Scientist: The target is the ribonuclease P protein component from Moraxellaceae: MITDSNTSHPHTSHTYPKAHRLLTAKQFKRVFDMVQFKAHTTHLLAFVVCNDQEQARLGLAITKKKVPTAVARNRLKRRIRENFRLYHNLPAVDMVVIVKQSPNHVADVQLTAEIQLLLQKISKRSCLNVR

The starting antibody Fv is: VH: EVQLVESGGGLIQPGGSLRLSCVVSGFTYIFNRISWIRQAPGKGLEWVSVIYGSGRTYYADSVKGRFTISRDSSQNTLYLQMNSLRAEDTAVYYCARIFLGFDAWGQGTLVTVSS VL: DIQMTQSPSPLSASVGDRVTITCQASQDIDEDLNWYQQKPGKAPKLLIHDANSLQAGVPSRFSGSGSGTDFTFTISSLQPEDIATYYCQQDYGHIATFGGGTKVEIK

Predicted structure:
């Protein structure tokens, strides 16, 4: 049985096309099986692997255990996706973002800064060093 | 719930060979990075080897060229082939899964290398 | 290889004391550091992963902090059942490294 039951974004794909998303269990498994480095912020953790594509791809693995309500999970997913889409010059990596500690009470400004820091750390860890 | 069970430990003379097994059960998920970690009597923990889900392997310098980690075709049993054993290889050998830390460990199997 | 230097070892403290164990990495490992408890005759038990994240089911008196090269593990109020050896372990590269261990004893 496929464990990633998500089939698409809830809205239009114009701003977040499928080429920038990890959608399948196999794609997530590849990141975890081949992980090259991790990146940390206070509440977030990313598993990162270099890819053969021309662009970065994002997967989100946000669990009920760490973020209990659907509203909070959707808020977090939306903010991570928005910052990923707008971040310039990401290397060609597949990344899976998980929650280290619940960000339920983190203000939106702080959450955005944290996500930008996460992407910055990933950007600094070049694929040239792990080939 | 993940369970790991080691077996194959025993008494062996220096220069001998031994193969350890680690049977993994309860895995229905894709996280399959498993290491061998050993502990000599009265000593600390020493990482030995890892096999990634991709099949990629890495070894501690102390065992390179002598030990080989592998996985059977079903992927539920791991092996550690230990050749050219030395007295300093005497230890309890654990297999452990790592994802966010080594969060599942076997009970360990004792290997004694002595004349 | 990334070397992990752990101190103190050993450590004696009274029930109720705050216990602090430190771990120093030979290079920047971000927050890729884990803490384990091992009791005699038992396999190690993961307490804290990725420097500061408490494993499920672990009492809140255990905590971790640090990033880069310097890491701290704390027991806020030592209990009799906390008598054990504690290890740090780096997960930054493909080759893991454990600290030498800190045996915690009750005075």
């Amino acid at each position: 049985m496929i464990t990633d039951s998500n089939t698409s974004h809830p809205h239009t794909s114009h701003t977040y096309p499928k080429a920038h998303r990890l959608l399948t269990a196999k794609q997530f498994k590849r990141v975890f099986d081949m992980v090259q480095f991790k990146a940390h912020t206070t509440h977030l953790l990313a598993f990162v692997v270099c890819n053969d594509q021309e662009q970065a791809r994002l997967g989100l693995a946000i669990t009920k255990k760490k973020v209990p309500t659907a509203v909070a999970r959707n808020r977090l997913k939306r903010r991570i996706r928005e910052n990923f889409r707008l971040y310039h010059n990401l290397p060609a990596v597949d990344m899976v973002v998980i929650v280290k500690q619940s960000p339920n009470h983190v203000a939106d400004v702080q959450l955005t800064a944290e996500i930008q820091l996460l992407l910055q750390k990933i950007s600094k860890r070049s694929c040239l060093n792990v080939r | 719930e993940v369970q790991l069970v080691e077996s194959g430990g025993g008494l062996i003379q220096p220069g001998g060979s031994l193969r350890l097994s680690c049977v993994v059960s309860g895995f229905t998920y894709i996280f399959n990075r498993i290491s061998w970690i050993r502990q000599a009597p009265g000593k600390g923990l020493e990482w030995v080897s890892v096999i990634y889900g991709s099949g990629r392997t890495y070894y501690a310098d102390s065992v390179k060229g002598r030990f080989t980690i592998s996985r059977d075709s079903s992927q539920n049993t791991l092996y550690l082939q230990m050749n050219s054993l030395r007295a300093e290889d005497t230890a309890v050998y654990y297999c452990a899964r790592i994802f966010l830390g080594f969060d599942a460990w076997g009970q360990g199997t004792l290997v004694t290398v002595s004349s | 290889d990334i070397q992990m230097t752990q101190s103190p070892s050993p450590l004696s403290a009274s029930v109720g004391d705050r216990v602090t164990i430190t771990c120093q990495a030979s290079q920047d490992i971000d927050e890729d550091l884990n803490w384990y408890q091992q009791k005699p005759g038992k396999a190690p038990k993961l307490l804290i992963h990725d420097a500061n994240s408490l494993q499920a089911g672990v009492p809140s008196r255990f905590s971790g902090s640090g990033s880069g090269t310097d890491f701290t593990f704390t027991i806020s109020s030592l209990q009799p059942e906390d008598i054990a050896t504690y290890y740090c372990q780096q997960d930054y590269g493909h080759i893991a490294t454990f600290g030498g261990g800190t045996k915690v004893e009750i005075k």

Where does it sit?

Colleague: VH Phe31, Phe99 and Leu100 cover a hydrophobic patch formed by the target's Phe32, Phe47 and Ile98, while acidic VL residues face its Lys38, His40 and Lys100. Numbering runs sequentially along each chain, and residues without a VH or VL label are the target's. All structures and binding effects here are computed rather than measured.

Scientist: What does VH Phe99Leu + VL Asn52Trp + VL Ser53Asn do?

Colleague: It is predicted to impair binding severely. Originally, VH Phe99 in CDR-H3 rests against Phe32 and Phe47, and VL Asn52 hydrogen-bonds to Gln101. The mutant cannot be placed reliably on the target, so its contacts offer no explanation.

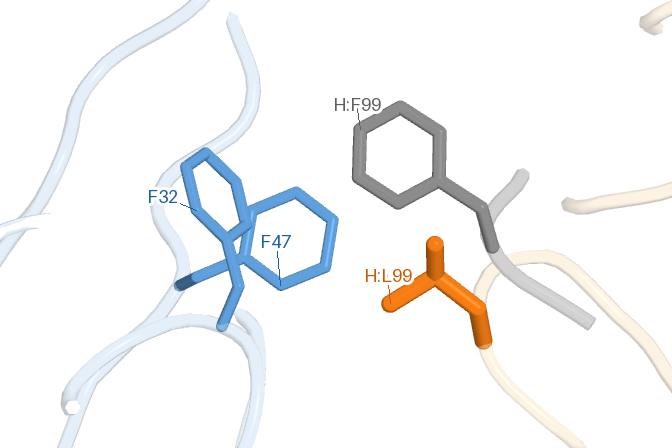
VH Phe99Leu beside Phe32 and Phe47, with the old side chain gray, the new one orange and target residues blue. Here and below, any dashes link polar atoms that lie close in one sampled model; the text counts only contacts that most of the models share.

Scientist: And VH Tyr29Leu + VH Leu100Phe?

Colleague: That too is predicted to impair binding greatly. VH position 29 has no stable contact either way. VH Phe100 adds Leu45 to the leucine's partners, Phe47 and Ile98, but VH Phe31 shifts from Phe32 to Lys29. The bulkier ring may disturb neighboring packing.

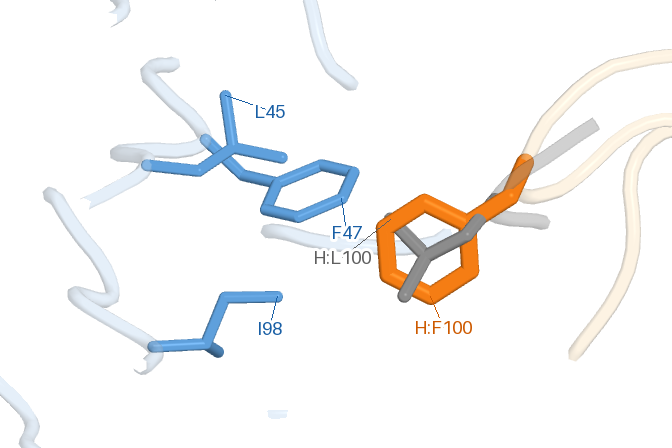
VH Leu100Phe with Leu45, Phe47 and Ile98.

Scientist: What about VH Tyr52Met + VH Ser54Asp, in CDR-H2?

Colleague: The pair is predicted to improve binding and becomes the incumbent, our best design so far. VH Tyr52 only grazes Asp33 and Val35, whereas the methionine nestles against Met34, which VH position 54 still touches. VH Gly53 gains a backbone-to-backbone hydrogen bond with Asp33, and VH Arg33 settles against Asp33 and Val35. A flexible side chain may let the loop sit closer.

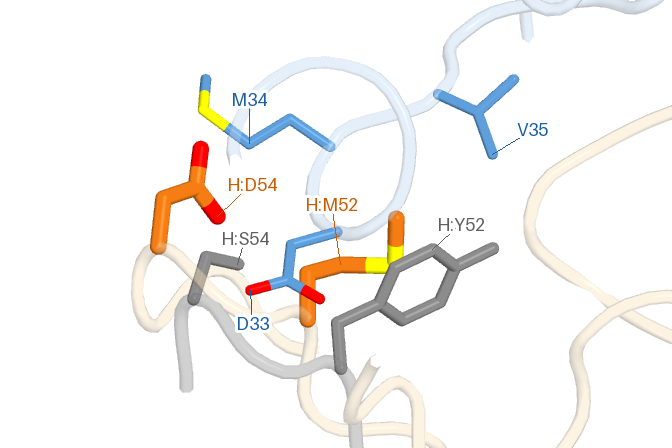
VH Tyr52Met + VH Ser54Asp with Asp33, Met34 and Val35.

Scientist: On that incumbent, VH Asn32Arg + VL Tyr92Arg?

Colleague: They are predicted to impair binding. The backbone hydrogen bonds from VH Asn32 and VH Gly53 to Asp33 disappear, and VL Arg92 brings a positive charge close to Arg125. Either effect could contribute.

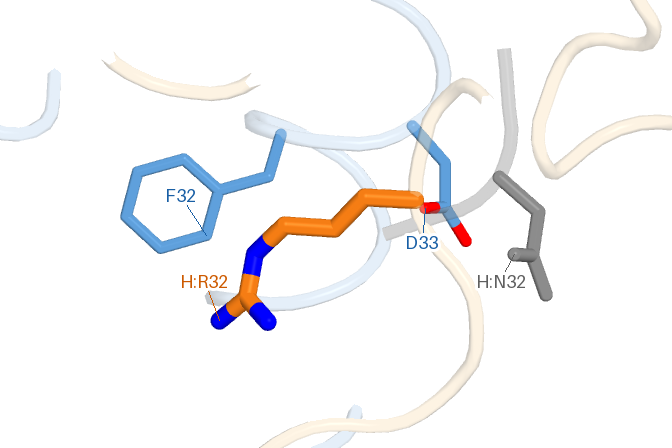
VH Asn32Arg with Phe32 and Asp33.

Scientist: How does VL Asp32Ser + VL Ile95Pro fare?

Colleague: Predicted binding is about unchanged, so the incumbent stays. The serine gives up a salt bridge to Lys38 and a hydrogen bond to His40, while VL position 95 has no stable contact. VL Asp50 and VL Asp91 also serve Lys38, perhaps making this CDR-L1 charge redundant.

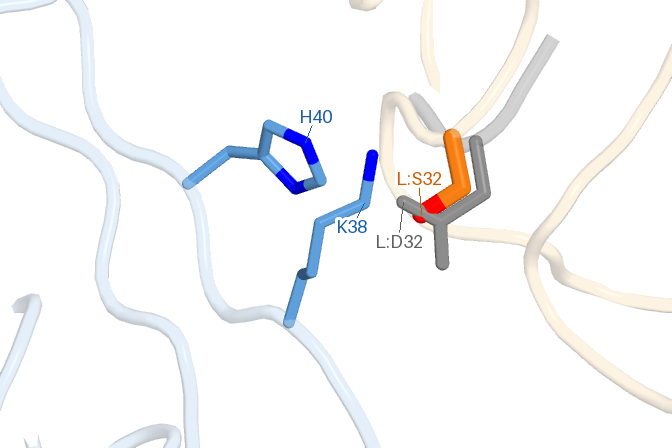
VL Asp32Ser with Lys38 and His40.

Scientist: Next, VH Arg33Thr + VL Asp30Asn?

Colleague: This is predicted to impair binding sharply. The antibody adopts a different pose: VH position 33 leaves Asp33 and Val35 for Lys124 and Ser126, and VL position 30 leaves His40 for Thr41 and Lys121. The old residues may help hold the original orientation.

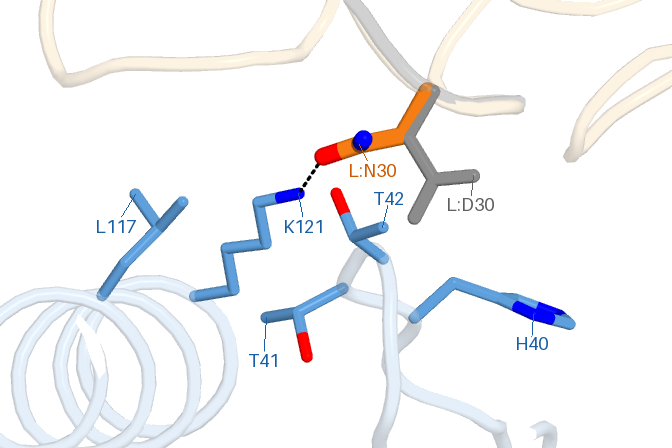
VL Asp30Asn with His40, Thr41, Thr42, Leu117 and Lys121, the old binder superposed on the new pose.

Scientist: And VH Arg33Met + VH Asp54Asn?

Colleague: These are predicted to impair binding. VH Asn54 still touches Met34, but VH Met33 loses the arginine's packing, and the backbone hydrogen bonds to Asp33 go too. A long, positive side chain plausibly suits this acidic spot better than a nonpolar one.

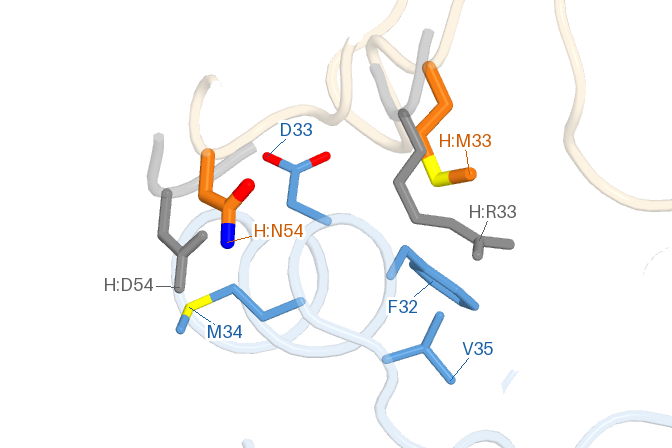
VH Arg33Met + VH Asp54Asn with Phe32, Asp33, Met34 and Val35.

Scientist: What happens with VL Asp50Asn + VL Tyr92Trp + VL His94Tyr?

Colleague: The trio is predicted to impair binding heavily. The new CDR-L3 rings lean on Arg125 and Gln36, but VL Asn50 loses the Lys38 salt bridge and His40 hydrogen bond, and VH Arg33 leaves Asp33 and Val35. Added packing apparently cannot make up for those losses.

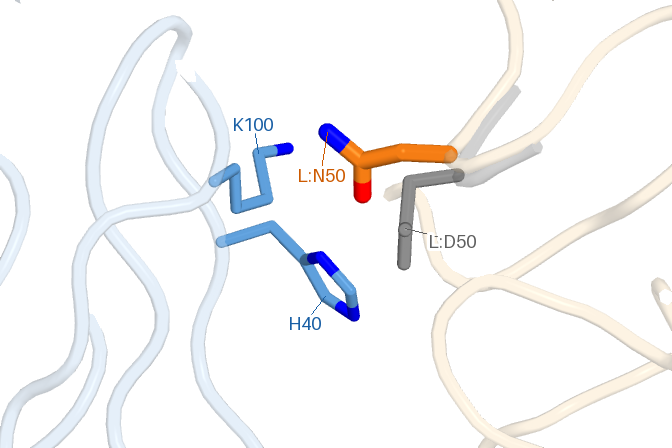
VL Asp50Asn with His40 and Lys100, the old binder overlaid on the new pose.

Scientist: How about VH Phe31Asn + VL Asp32Ser?

Colleague: Binding is predicted to stay about level, and neither is kept. The serine again gives up the bonds to Lys38 and His40. VH Asn31 leaves Phe32, but VH Ile30 takes over that contact and VH Tyr29 reaches Ala25 and Lys29, so CDR-H1 seems able to compensate.

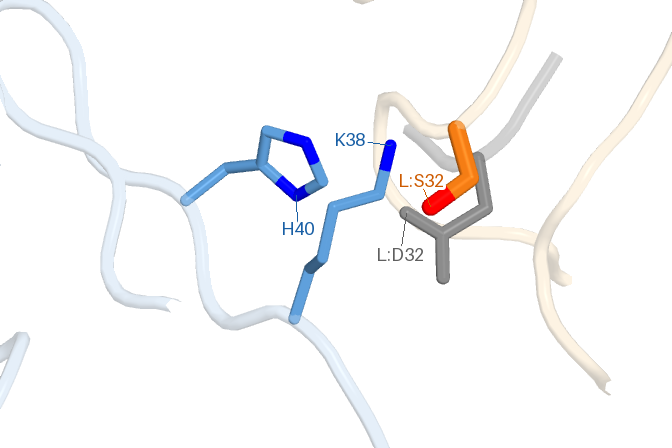
VL Asp32Ser beside Lys38 and His40.

Scientist: And VH Phe31Leu + VL Asp30Asn + VL Tyr92Phe?

Colleague: Together they are predicted to impair binding. VH Leu31 loses Phe32, VL Asn30 loses the hydrogen bond to His40, and VL Phe92 finds no stable partner. This time no neighbor steps onto Phe32, which may matter.

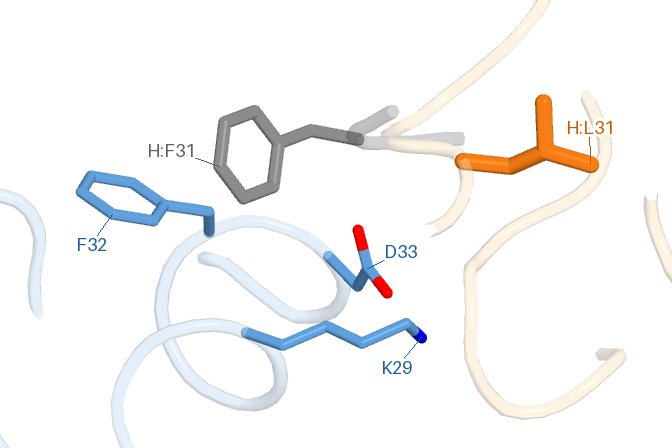
VH Phe31Leu with Lys29, Phe32 and Asp33.

Scientist: What of VH Phe31Thr + VL Asp32Asn?

Colleague: This design is predicted to improve binding and is the new incumbent. VH Thr31 keeps the packing against Phe32 and adds hydrogen bonds to its backbone and to Asp33. VH Arg33 also bonds to that backbone, while VL Asn32 merely brushes Lys38 and His40. Threonine's methyl and hydroxyl plausibly suit this half-polar spot, though its effect is not isolated.

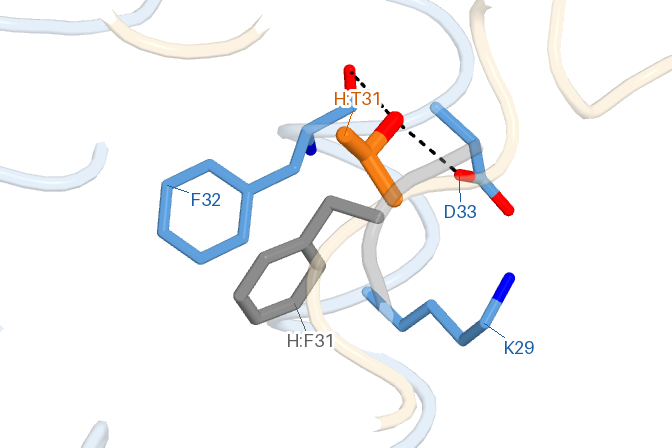
VH Phe31Thr with Lys29, Phe32 and Asp33.

Scientist: From there, VH Asp54Glu + VH Arg56Met + VH Phe99Met?

Colleague: Little change in binding is predicted, so the incumbent stands. VH Glu54 gains a salt bridge to Arg30, VH Met56 trades a hydrogen bond to Met34's backbone for packing, and VH Met99 keeps Phe32 but loses Phe47. Gains and losses may cancel.

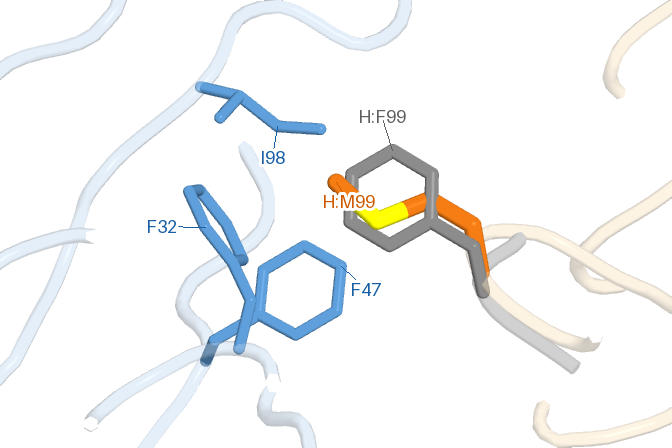
VH Phe99Met with Phe32, Phe47 and Ile98.

Scientist: And VH Tyr29Phe + VH Arg56Asn + VL Asp91Pro?

Colleague: They are predicted to impair binding by a wide margin. The old residues touch Lys29, hydrogen-bond to Met34's backbone and form a salt bridge with Lys38, respectively; no replacement holds a stable contact. With VL position 32 already neutral, removing another charge near Lys38 may be costly.

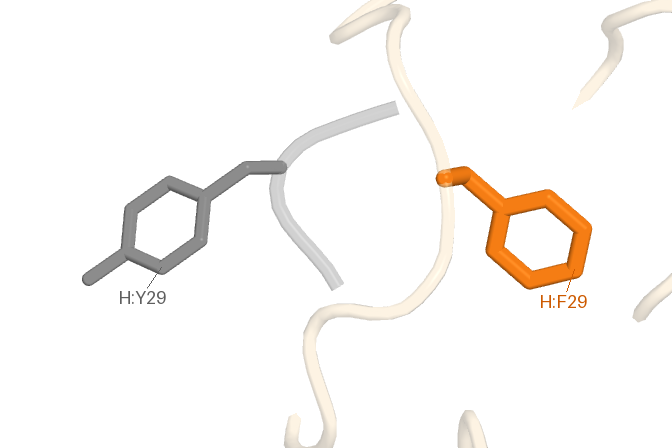
VH Tyr29Phe, the old binder superposed on the new pose, with no target residue near enough to draw.

Scientist: What does VH Phe27Gln + VL Asn32Ser + VL Tyr92Lys give?

Colleague: It is predicted to improve binding and replaces the incumbent. The mutated residues don't explain why: VH position 27 stays off the target, VL position 32 still only skims Lys38 and His40, and VL Lys92 drops the Arg125 contact. Elsewhere, VH Thr31 loses its bond to Phe32's backbone and VH Met52 leaves Met34, but VL Ser53 gains hydrogen bonds to Lys66 and Lys100's backbone. The benefit may come indirectly through CDR-L2.

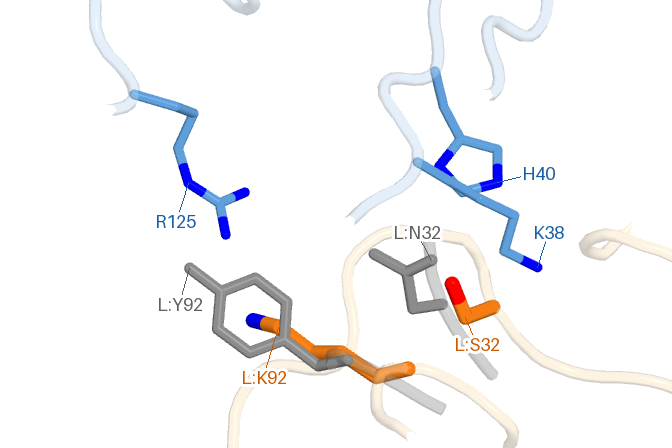
VL Asn32Ser + VL Tyr92Lys with Lys38, His40 and Arg125.

Scientist: Then VH Arg33Gly + VL Ser32Asp?

Colleague: That is predicted to impair binding drastically. VL Asp32 recovers its bonds to Lys38 and His40, but glycine loses the arginine's contacts, and VH Thr31, Asn32 and Gly53 all lose their hydrogen bonds to Asp33. The arginine probably organizes this network.

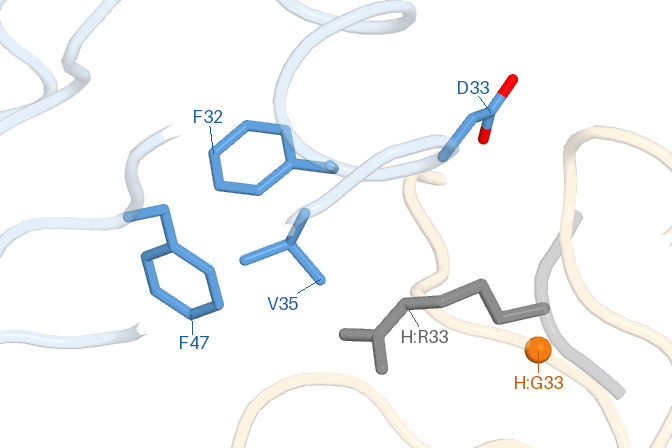
VH Arg33Gly with Phe32, Asp33, Val35 and Phe47.

Scientist: And VL Asp50Phe + VL Asn52Tyr + VL Ala56Thr?

Colleague: These are predicted to impair binding greatly. VL Phe50 lies against Leu45, Ile98 and Lys100 but loses the bonds to Lys38 and His40. VL Tyr52 retains packing without the hydrogen bonds to Lys100 and Gln101, and VL Thr56 loosens from Lys65. Aromatic rings seem poor substitutes for polar partners here.

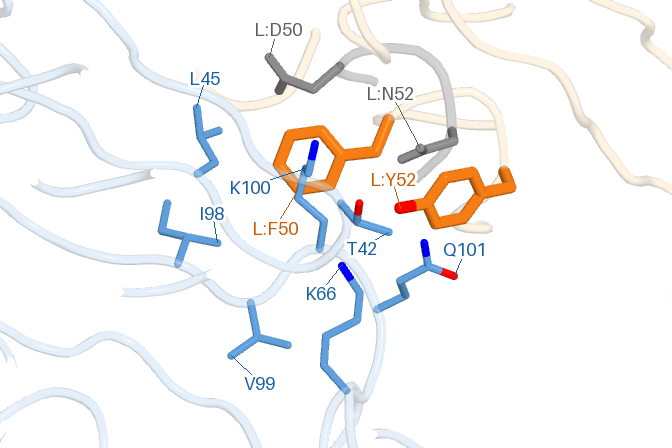
VL Asp50Phe + VL Asn52Tyr with Thr42, Leu45, Lys66, Ile98, Val99, Lys100 and Gln101.

Scientist: Which design is best overall?

Colleague: The one carrying VH Phe27Gln + VH Phe31Thr + VH Tyr52Met + VH Ser54Asp + VL Asp32Ser + VL Tyr92Lys. It is predicted to improve binding greatly over the start, with a confidently modelled interface.

Its sequence is: VH: EVQLVESGGGLIQPGGSLRLSCVVSGQTYITNRISWIRQAPGKGLEWVSVIMGDGRTYYADSVKGRFTISRDSSQNTLYLQMNSLRAEDTAVYYCARIFLGFDAWGQGTLVTVSS VL: DIQMTQSPSPLSASVGDRVTITCQASQDIDESLNWYQQKPGKAPKLLIHDANSLQAGVPSRFSGSGSGTDFTFTISSLQPEDIATYYCQQDKGHIATFGGGTKVEIK

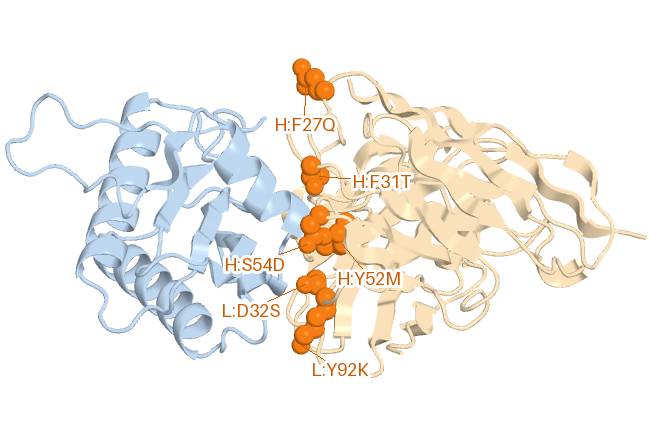
The final complex, target pale blue and binder pale orange, with side chains that differ from the start as orange spheres.

Scientist: So what does this target want?

Colleague: Along Phe32 to Val35, the predictions favor packing combined with hydrogen bonds: a small polar threonine at VH 31, asparagine at VH 32 and arginine at VH 33, with CDR-H2 close to Met34. For Phe32 and Phe47, they favor hydrophobic VH Phe99 and VH Leu100, with methionine tolerated at VH 99 in one combination. On the basic side, they favor aspartates at VL 50 and 91 for Lys38, and small hydrogen-bonding residues at VL 52 and 53 for Lys66, Lys100 and Gln101. VL 32 can do without its charge.

Since mutations come in groups, individual roles remain inferences. Still, the predictions argue against replacing VH Arg33, removing the acids at VL 30, 50 or 91, enlarging VH Leu100, or putting bulky aromatics at VL 50 and 52.